Interviewer: A leucine on one of the target's helices lies between two helices of an 80-residue minibinder. The target is a hemerythrin-like domain-containing protein from a Planctomycetota bacterium.

Target sequence: MKFINEIDLILHELSENNLNYEDKAFKSKFELLDDLFLKQFMGENLLLLNEMTADCMNHKMDHDVMSNRLIKFKREVGESHEKRVHIVSEIQSWLINHVENFHS

Starting binder: MKPLKDMSEKELKEKQKEVKEALVETDDPEEIRKYSLLLVRIMKYLGATKKDINVVKEFLKFFGHPEFIEDVEEVENEEN

Computed backbone of the complex, before any changes:
Amino acid sequence: MKFINEIDLILHELSENNLNYEDKAFKSKFELLDDLFLKQFMGENLLLLNEMTADCMNHKMDHDVMSNRLIKFKREVGESHEKRVHIVSEIQSWLINHVENFHS
Amino acid sequence: MKPLKDMSEKELKEKQKEVKEALVETDDPEEIRKYSLLLVRIMKYLGATKKDINVVKEFLKFFGHPEFIEDVEEVENEEN
């Protein structure tokens, strides 16, 4: 979980400062978050390579779910402040569940 | 380390896991090059497909080391 502490830190900062961030600053931190998730998933997927167990397949699928949602979230964080709050909360919930299911 | 050709399938799988873990954790470019090439050699002994080896190339590209992809391709094209 090489990048998970940085991911947690950025999610905390976005959550604590959601209403106070200018659009440009929020989008910049969200782009950093997206890049860290992609790095984390690429490293984890390399570790899972050629593991054909249902657990490994479900683990990779969960990365794909969040990767696809991050594409949509990047667009949506520019649409309204209310969506920012919801998106950060949804990512935090996903991360808690992902860690519990695959990294405990 | 004993030569890869002398390792059992079990030993190769164990070494593959060790090398994958080392590759993911290092930030040292020389270690990234060394471990990615070693990983591809182990993968070839285990019967890896071209698709599997492309995952290693994508890793190198994404983590900022596209210069090592040619080295991986040389190893990919070696006869075992």
């Amino acid at each position: 979980m090489k990048f998970i502490n940085e991911i947690d830190l950025i999610l905390h900062e976005l959550s604590e400062n959601n209403l106070n961030y200018e659009d440009k600053a929020f989008k910049s931190k969200f782009e950093l978050l997206d890049d860290l998730f992609l790095k984390q998933f690429m490293g984890e997927n390399l570790l899972l390579l050629n593991e054909m167990t249902a657990d490994c397949m479900n683990h990779k699928m969960d990365h794909d779910v969040m990767s696809n949602r991050l594409i949509k979230f990047k667009r949506e964080v520019g649409e309204s402040h209310e969506k920012r709050v919801h998106i950060v909360s949804e990512i935090q919930s996903w991360l808690i569940n992902h860690v519990e299911n695959f990294h405990s | 380390m004993k030569p890869l050709k002398d390792m059992s399938e079990k030993e190769l799988k164990e070494k593959q896991k060790e090398v994958k873990e080392a590759l993911v954790e290092t930030d040292d470019p020389e270690e990234i090059r060394k471990y990615s090439l070693l990983l591809v050699r182990i993968m070839k002994y285990l019967g890896a497909t071209k698709k599997d080896i492309n995952v290693v190339k994508e890793f190198l590209k994404f983590f900022g080391h596209p210069e090592f992809i040619e080295d991986v391709e040389e190893v990919e094209n070696e006869e075992n």

What surrounds that leucine?

Designer: The structures here are models, and every effect on binding is a prediction drawn from them. The leucine is the target's Leu46, in a largely hydrophobic patch with Met42, Leu47 and Leu49. Binder helices 1 and 3 cover it, while the binder's Asp27 forms a salt bridge with target Lys2.

Interviewer: What does K20T do in helix 1?

Designer: It is expected to give a weaker binder, so the start remains the incumbent, our best so far. Binder Lys20 rests on target Leu47 and hydrogen-bonds to the Leu49 backbone. The shorter threonine touches Leu46 and Leu47 but loses that bond, and binder Leu23 leaves Leu46, which may add to the cost.

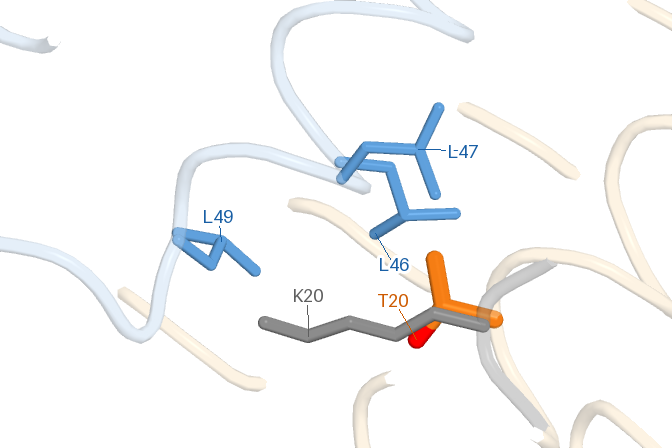
K20T near target Leu46, Leu47 and Leu49, with the old side chain gray, the new one orange and target residues blue. These views use one predicted model apiece and draw its polar contacts as dashes; only those that persist from model to model count as bonds in the text.

Interviewer: And Q16R+F63Y?

Designer: This design is expected to be a stronger binder and becomes the incumbent. In helix 3, Tyr63 keeps the phenylalanine's contacts with target Phe3 and Lys39 and adds a hydrogen bond to the Lys39 backbone, something its hydroxyl makes possible. In helix 1, Arg16 brushes target Asn50 and Glu51, where glutamine had no steady partner. Neither edit can claim the gain alone.

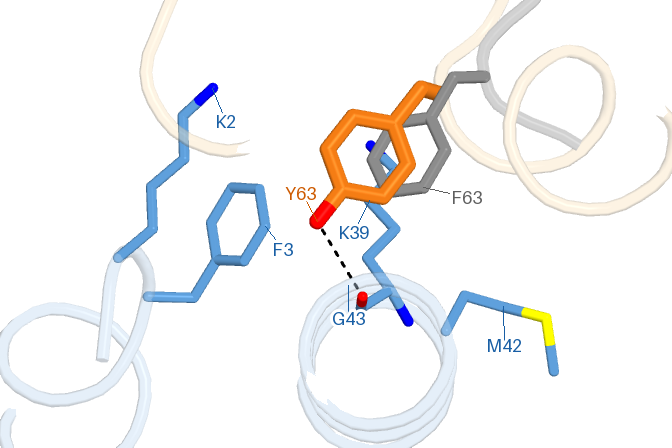
F63Y beside target Phe3, Lys39 and Met42.

Interviewer: How does K20T fare on this background?

Designer: Predicted binding is about unchanged, and Lys20 stays. Threonine gives up hydrogen bonds to the target backbone and a salt bridge with Glu51. However, binder Arg16 now bonds to target Asn50, and binder Val24 reaches Leu46, which may compensate.

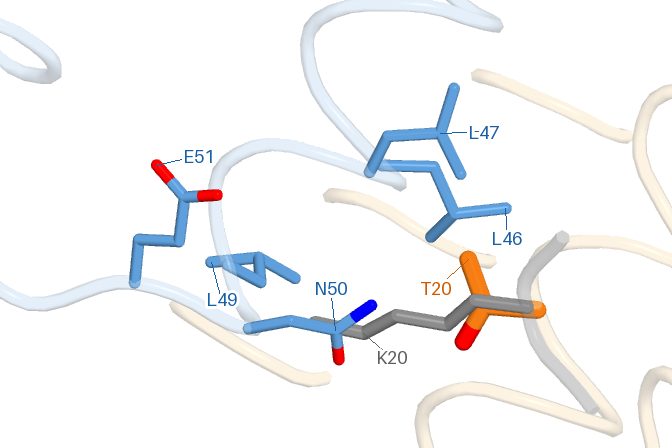
K20T with target Leu46, Leu47, Leu49 and Glu51.

Interviewer: What about R16L?

Designer: A weaker binder is expected, so arginine remains. Leucine grazes target Asn50 and no longer reaches Glu51, while binder Lys20 loses its hold on Leu46. This polar edge of the site probably suits a long, charged side chain better.

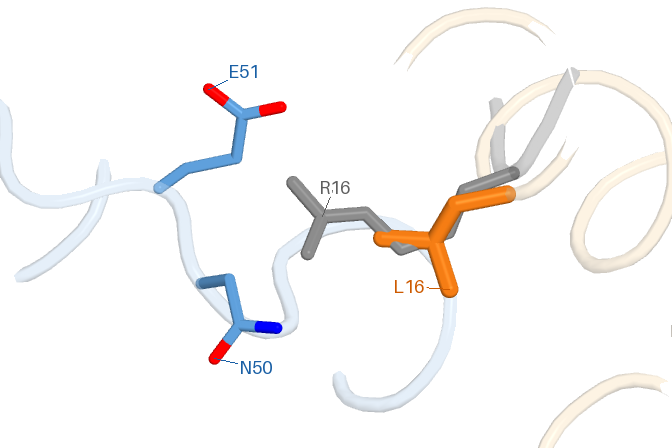
R16L near target Asn50 and Glu51.

Interviewer: In helix 3, what comes of E58Q?

Designer: It is expected to bind about as well as the incumbent, which stands. Glutamate only skims target Met42, and glutamine has no lasting contact, so there seems little to lose.

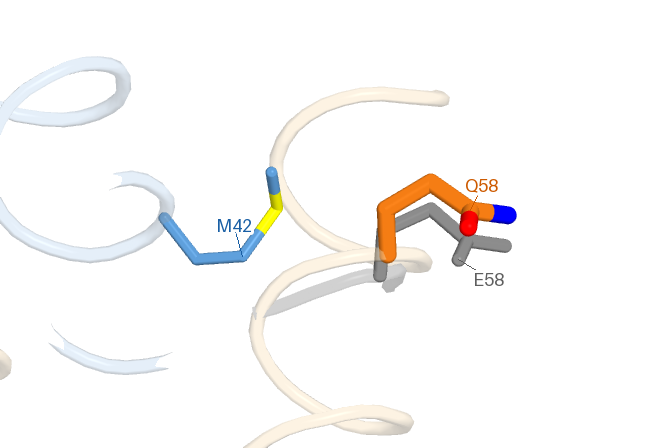
E58Q beside target Met42.

Interviewer: And reversing the charge with E58K?

Designer: Again the prediction is level, and the edit is not kept. Lysine does lie against target Met42, but the extra contact brings no evident benefit. Charge appears to matter little here.

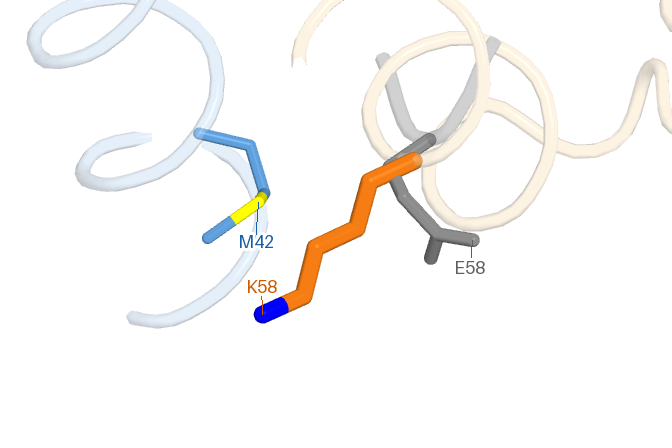
E58K beside target Met42.

Interviewer: Back in helix 1, V24P?

Designer: That is expected to be a weaker binder and is dropped. Valine fits against target Gly43 and Leu47, whereas proline touches Leu46 instead. The backbone bond to target Lys2 survives, but the one from binder Thr26 goes. Proline lacks an amide hydrogen and may distort this end of the helix.

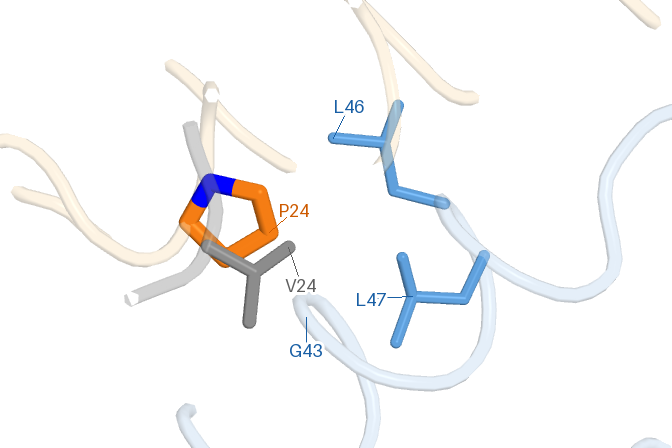
V24P among target Gly43, Leu46 and Leu47.

Interviewer: What happens with V24M+D52I+F62W?

Designer: We expect a much weaker binder, so none carries forward. Met24 keeps valine's partners, Ile52 touches target Leu49 as aspartate did, and Trp62 adds target Leu38 to Met42. Binder Thr26 loses its bond to target Lys2, but the contacts hardly explain so large a drop. Crowding is possible, though no single edit can be blamed.

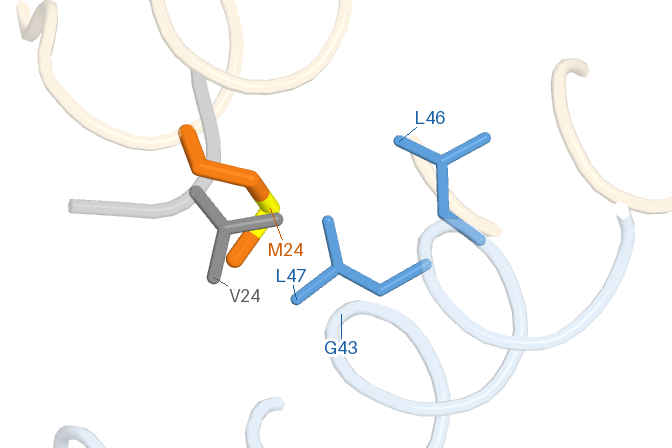
V24M among target Gly43, Leu46 and Leu47.

Interviewer: And P29S+E58Q?

Designer: No real change in binding is predicted, and the incumbent holds. Binder position 29, in helix 2, has no steady target contact with either residue, and Gln58 only brushes target Met42.

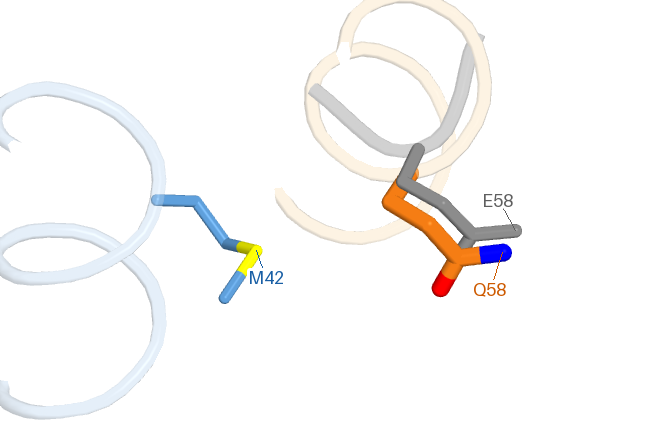
E58Q near target Met42.

Interviewer: What about K20V+E21Q+L39E?

Designer: This one is expected to bind much like the incumbent and is not adopted. Val20 keeps contact with target Leu46 and Leu47 but sheds lysine's polar bonds. Binder Gln21 still grazes Leu47, and binder Glu39 meets Leu46 as leucine did. Binder Val24 loses contacts, perhaps offset by a new salt bridge from binder Lys17 to target Glu51 and a bond from Arg16 to the Leu46 backbone.

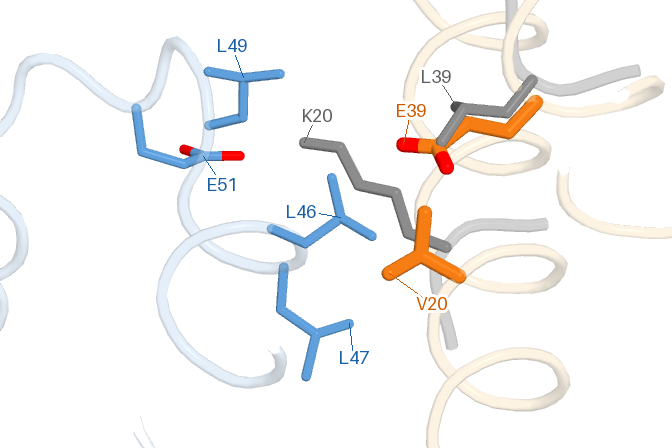
K20V and L39E around target Leu46, Leu47, Leu49 and Glu51.

Interviewer: How does E25D+T26L+V55I compare?

Designer: It is expected to be a weaker binder and is set aside. Asp25 and Leu26 meet target Lys2 as their predecessors did, and Ile55 still covers target Leu46 and Leu49. Elsewhere, binder Val24 and Tyr63 lose their hydrogen bonds to target Lys2 and Lys39. The binder may sit differently, but the cause is not isolated.

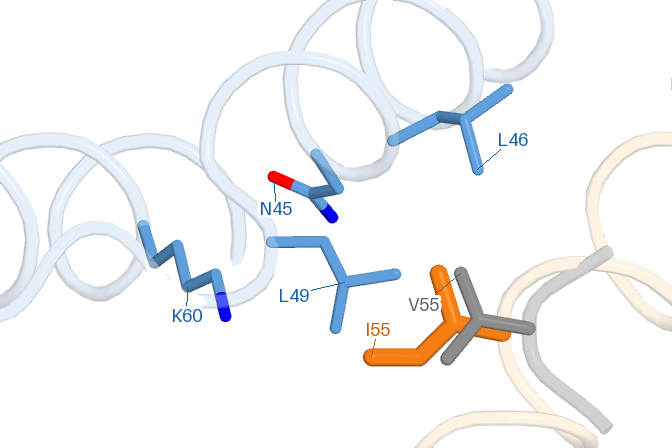
V55I near target Asn45, Leu46 and Leu49.

Interviewer: And K20T+E58Q+F62Y?

Designer: A stronger binder is expected, making this the new incumbent. Tyr62 spans target Leu38 and Met42, where the incumbent's phenylalanine reached only Met42. Thr20 trades away lysine's polar bonds, and Gln58 remains peripheral. Binder Arg16 bonds to target Asn50, while binder Val55 and Phe59 gain target Asn45 and Met42. K20T and E58Q were each neutral on this background, which points toward Tyr62, though the combination may matter.

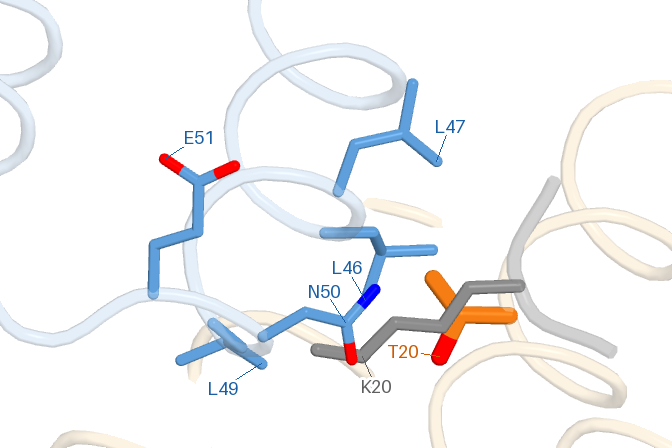
K20T with target Leu46, Leu47, Asn50 and Glu51.

Interviewer: What does K17Y+E21L+T26Y do?

Designer: It is expected to be a far weaker binder, and the incumbent stays. Tyr17 gains packing and a backbone hydrogen bond with target Asn50. Leu21 and Tyr26 merely skim target Leu47 and Lys2, as before, and binder Phe59 loses target Met42. These contacts leave the size of the drop unexplained.

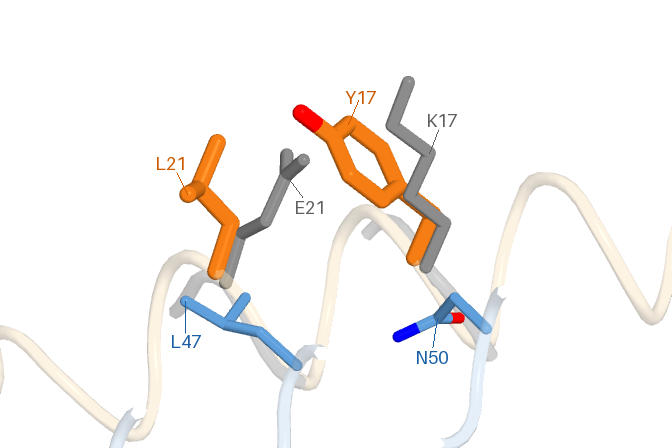
K17Y and E21L near target Leu47 and Asn50.

Interviewer: And R16Y alone?

Designer: The expectation is a weaker binder, so Arg16 is retained. Tyrosine lies on target Asn50 and bonds to the Leu46 backbone, but arginine's hydrogen bond to Asn50 disappears. Binder Leu23, Val24 and Val55 each lose a contact too, suggesting that the ring disturbs the wider fit.

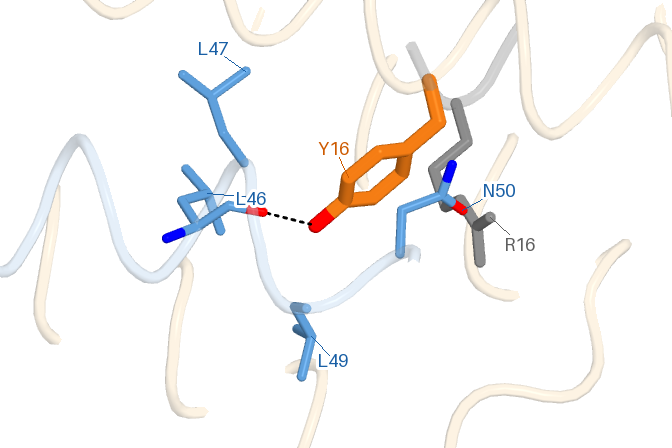
R16Y near target Leu46 and Asn50.

Interviewer: What about Q58L+Y62F+Y63R?

Designer: Predicted binding is about even, and the edits are not taken up. Leu58 settles on target Met42, and Phe62 keeps both of tyrosine's partners, so that hydroxyl is not needed for those contacts. Arg63 exchanges target Lys39 for Lys2 while keeping Phe3. Gains and losses may cancel.

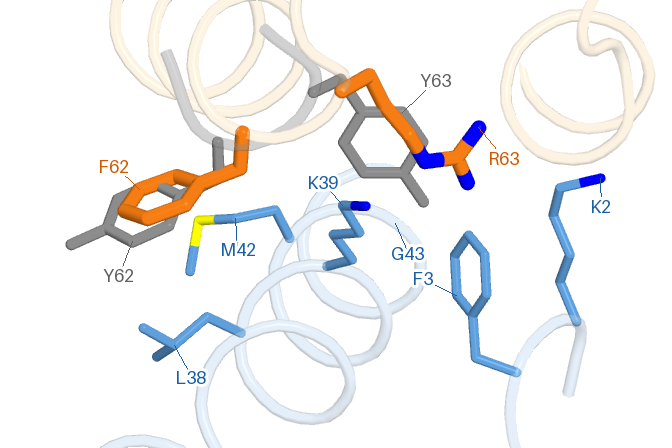
Y63R and Y62F near target Lys2, Phe3, Leu38, Lys39 and Met42.

Interviewer: And L23M, in helix 1?

Designer: It is expected to be a stronger binder and takes over as the incumbent. Methionine rests on target Leu46, just as leucine did. Binder Thr20 lets go of target Leu47, but it and the backbone of binder Lys17 gain hydrogen bonds to target Asn50. The flexible side chain may let helix 1 settle more favorably.

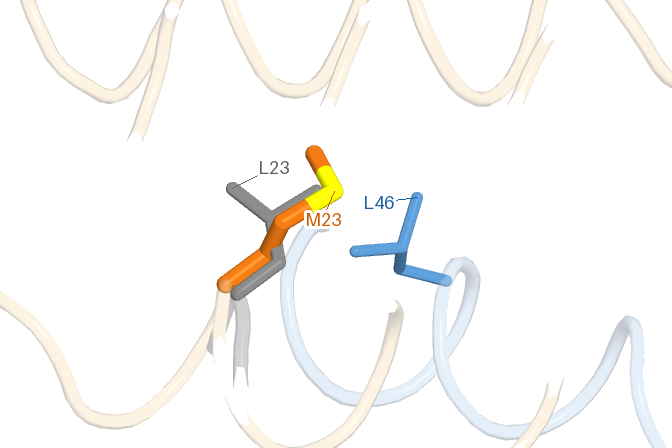
L23M against target Leu46.

Interviewer: Which design is best overall?

Designer: That one, carrying Q16R+K20T+L23M+E58Q+F62Y+F63Y. It is expected to be a much stronger binder than the start, and its interface is modelled with confidence.

Final binder: MKPLKDMSEKELKEKRKEVTEAMVETDDPEEIRKYSLLLVRIMKYLGATKKDINVVKQFLKYYGHPEFIEDVEEVENEEN

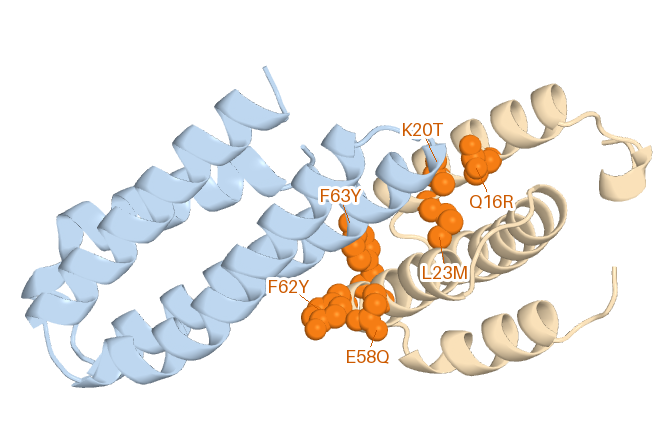
The whole final complex, with the target pale blue, the binder pale orange and side chains that differ from the start as orange spheres.

Interviewer: So what does this target want?

Designer: The predictions favor a hydrophobic cover over target Leu46 and Leu49, supplied by binder Met23, Leu39, Met43, Val55 and Phe59, with a compact Val24 against target Gly43 and Leu47. At one edge, they favor hydrogen bonds to target Asn50 from binder Arg16, Thr20 and the Lys17 backbone, although threonine's value depends on its background. At the other, binder Tyr62 covers target Leu38 and Met42, Tyr63 bonds to the target's Lys39 backbone, and Asp27 pairs with target Lys2. Binder position 58 tolerates acidic, neutral and basic side chains.

They disfavor leucine or tyrosine at binder position 16 and proline at 24. Both designs that added several bulky or hydrophobic side chains, including an aromatic one, fare far worse in the models despite new contacts.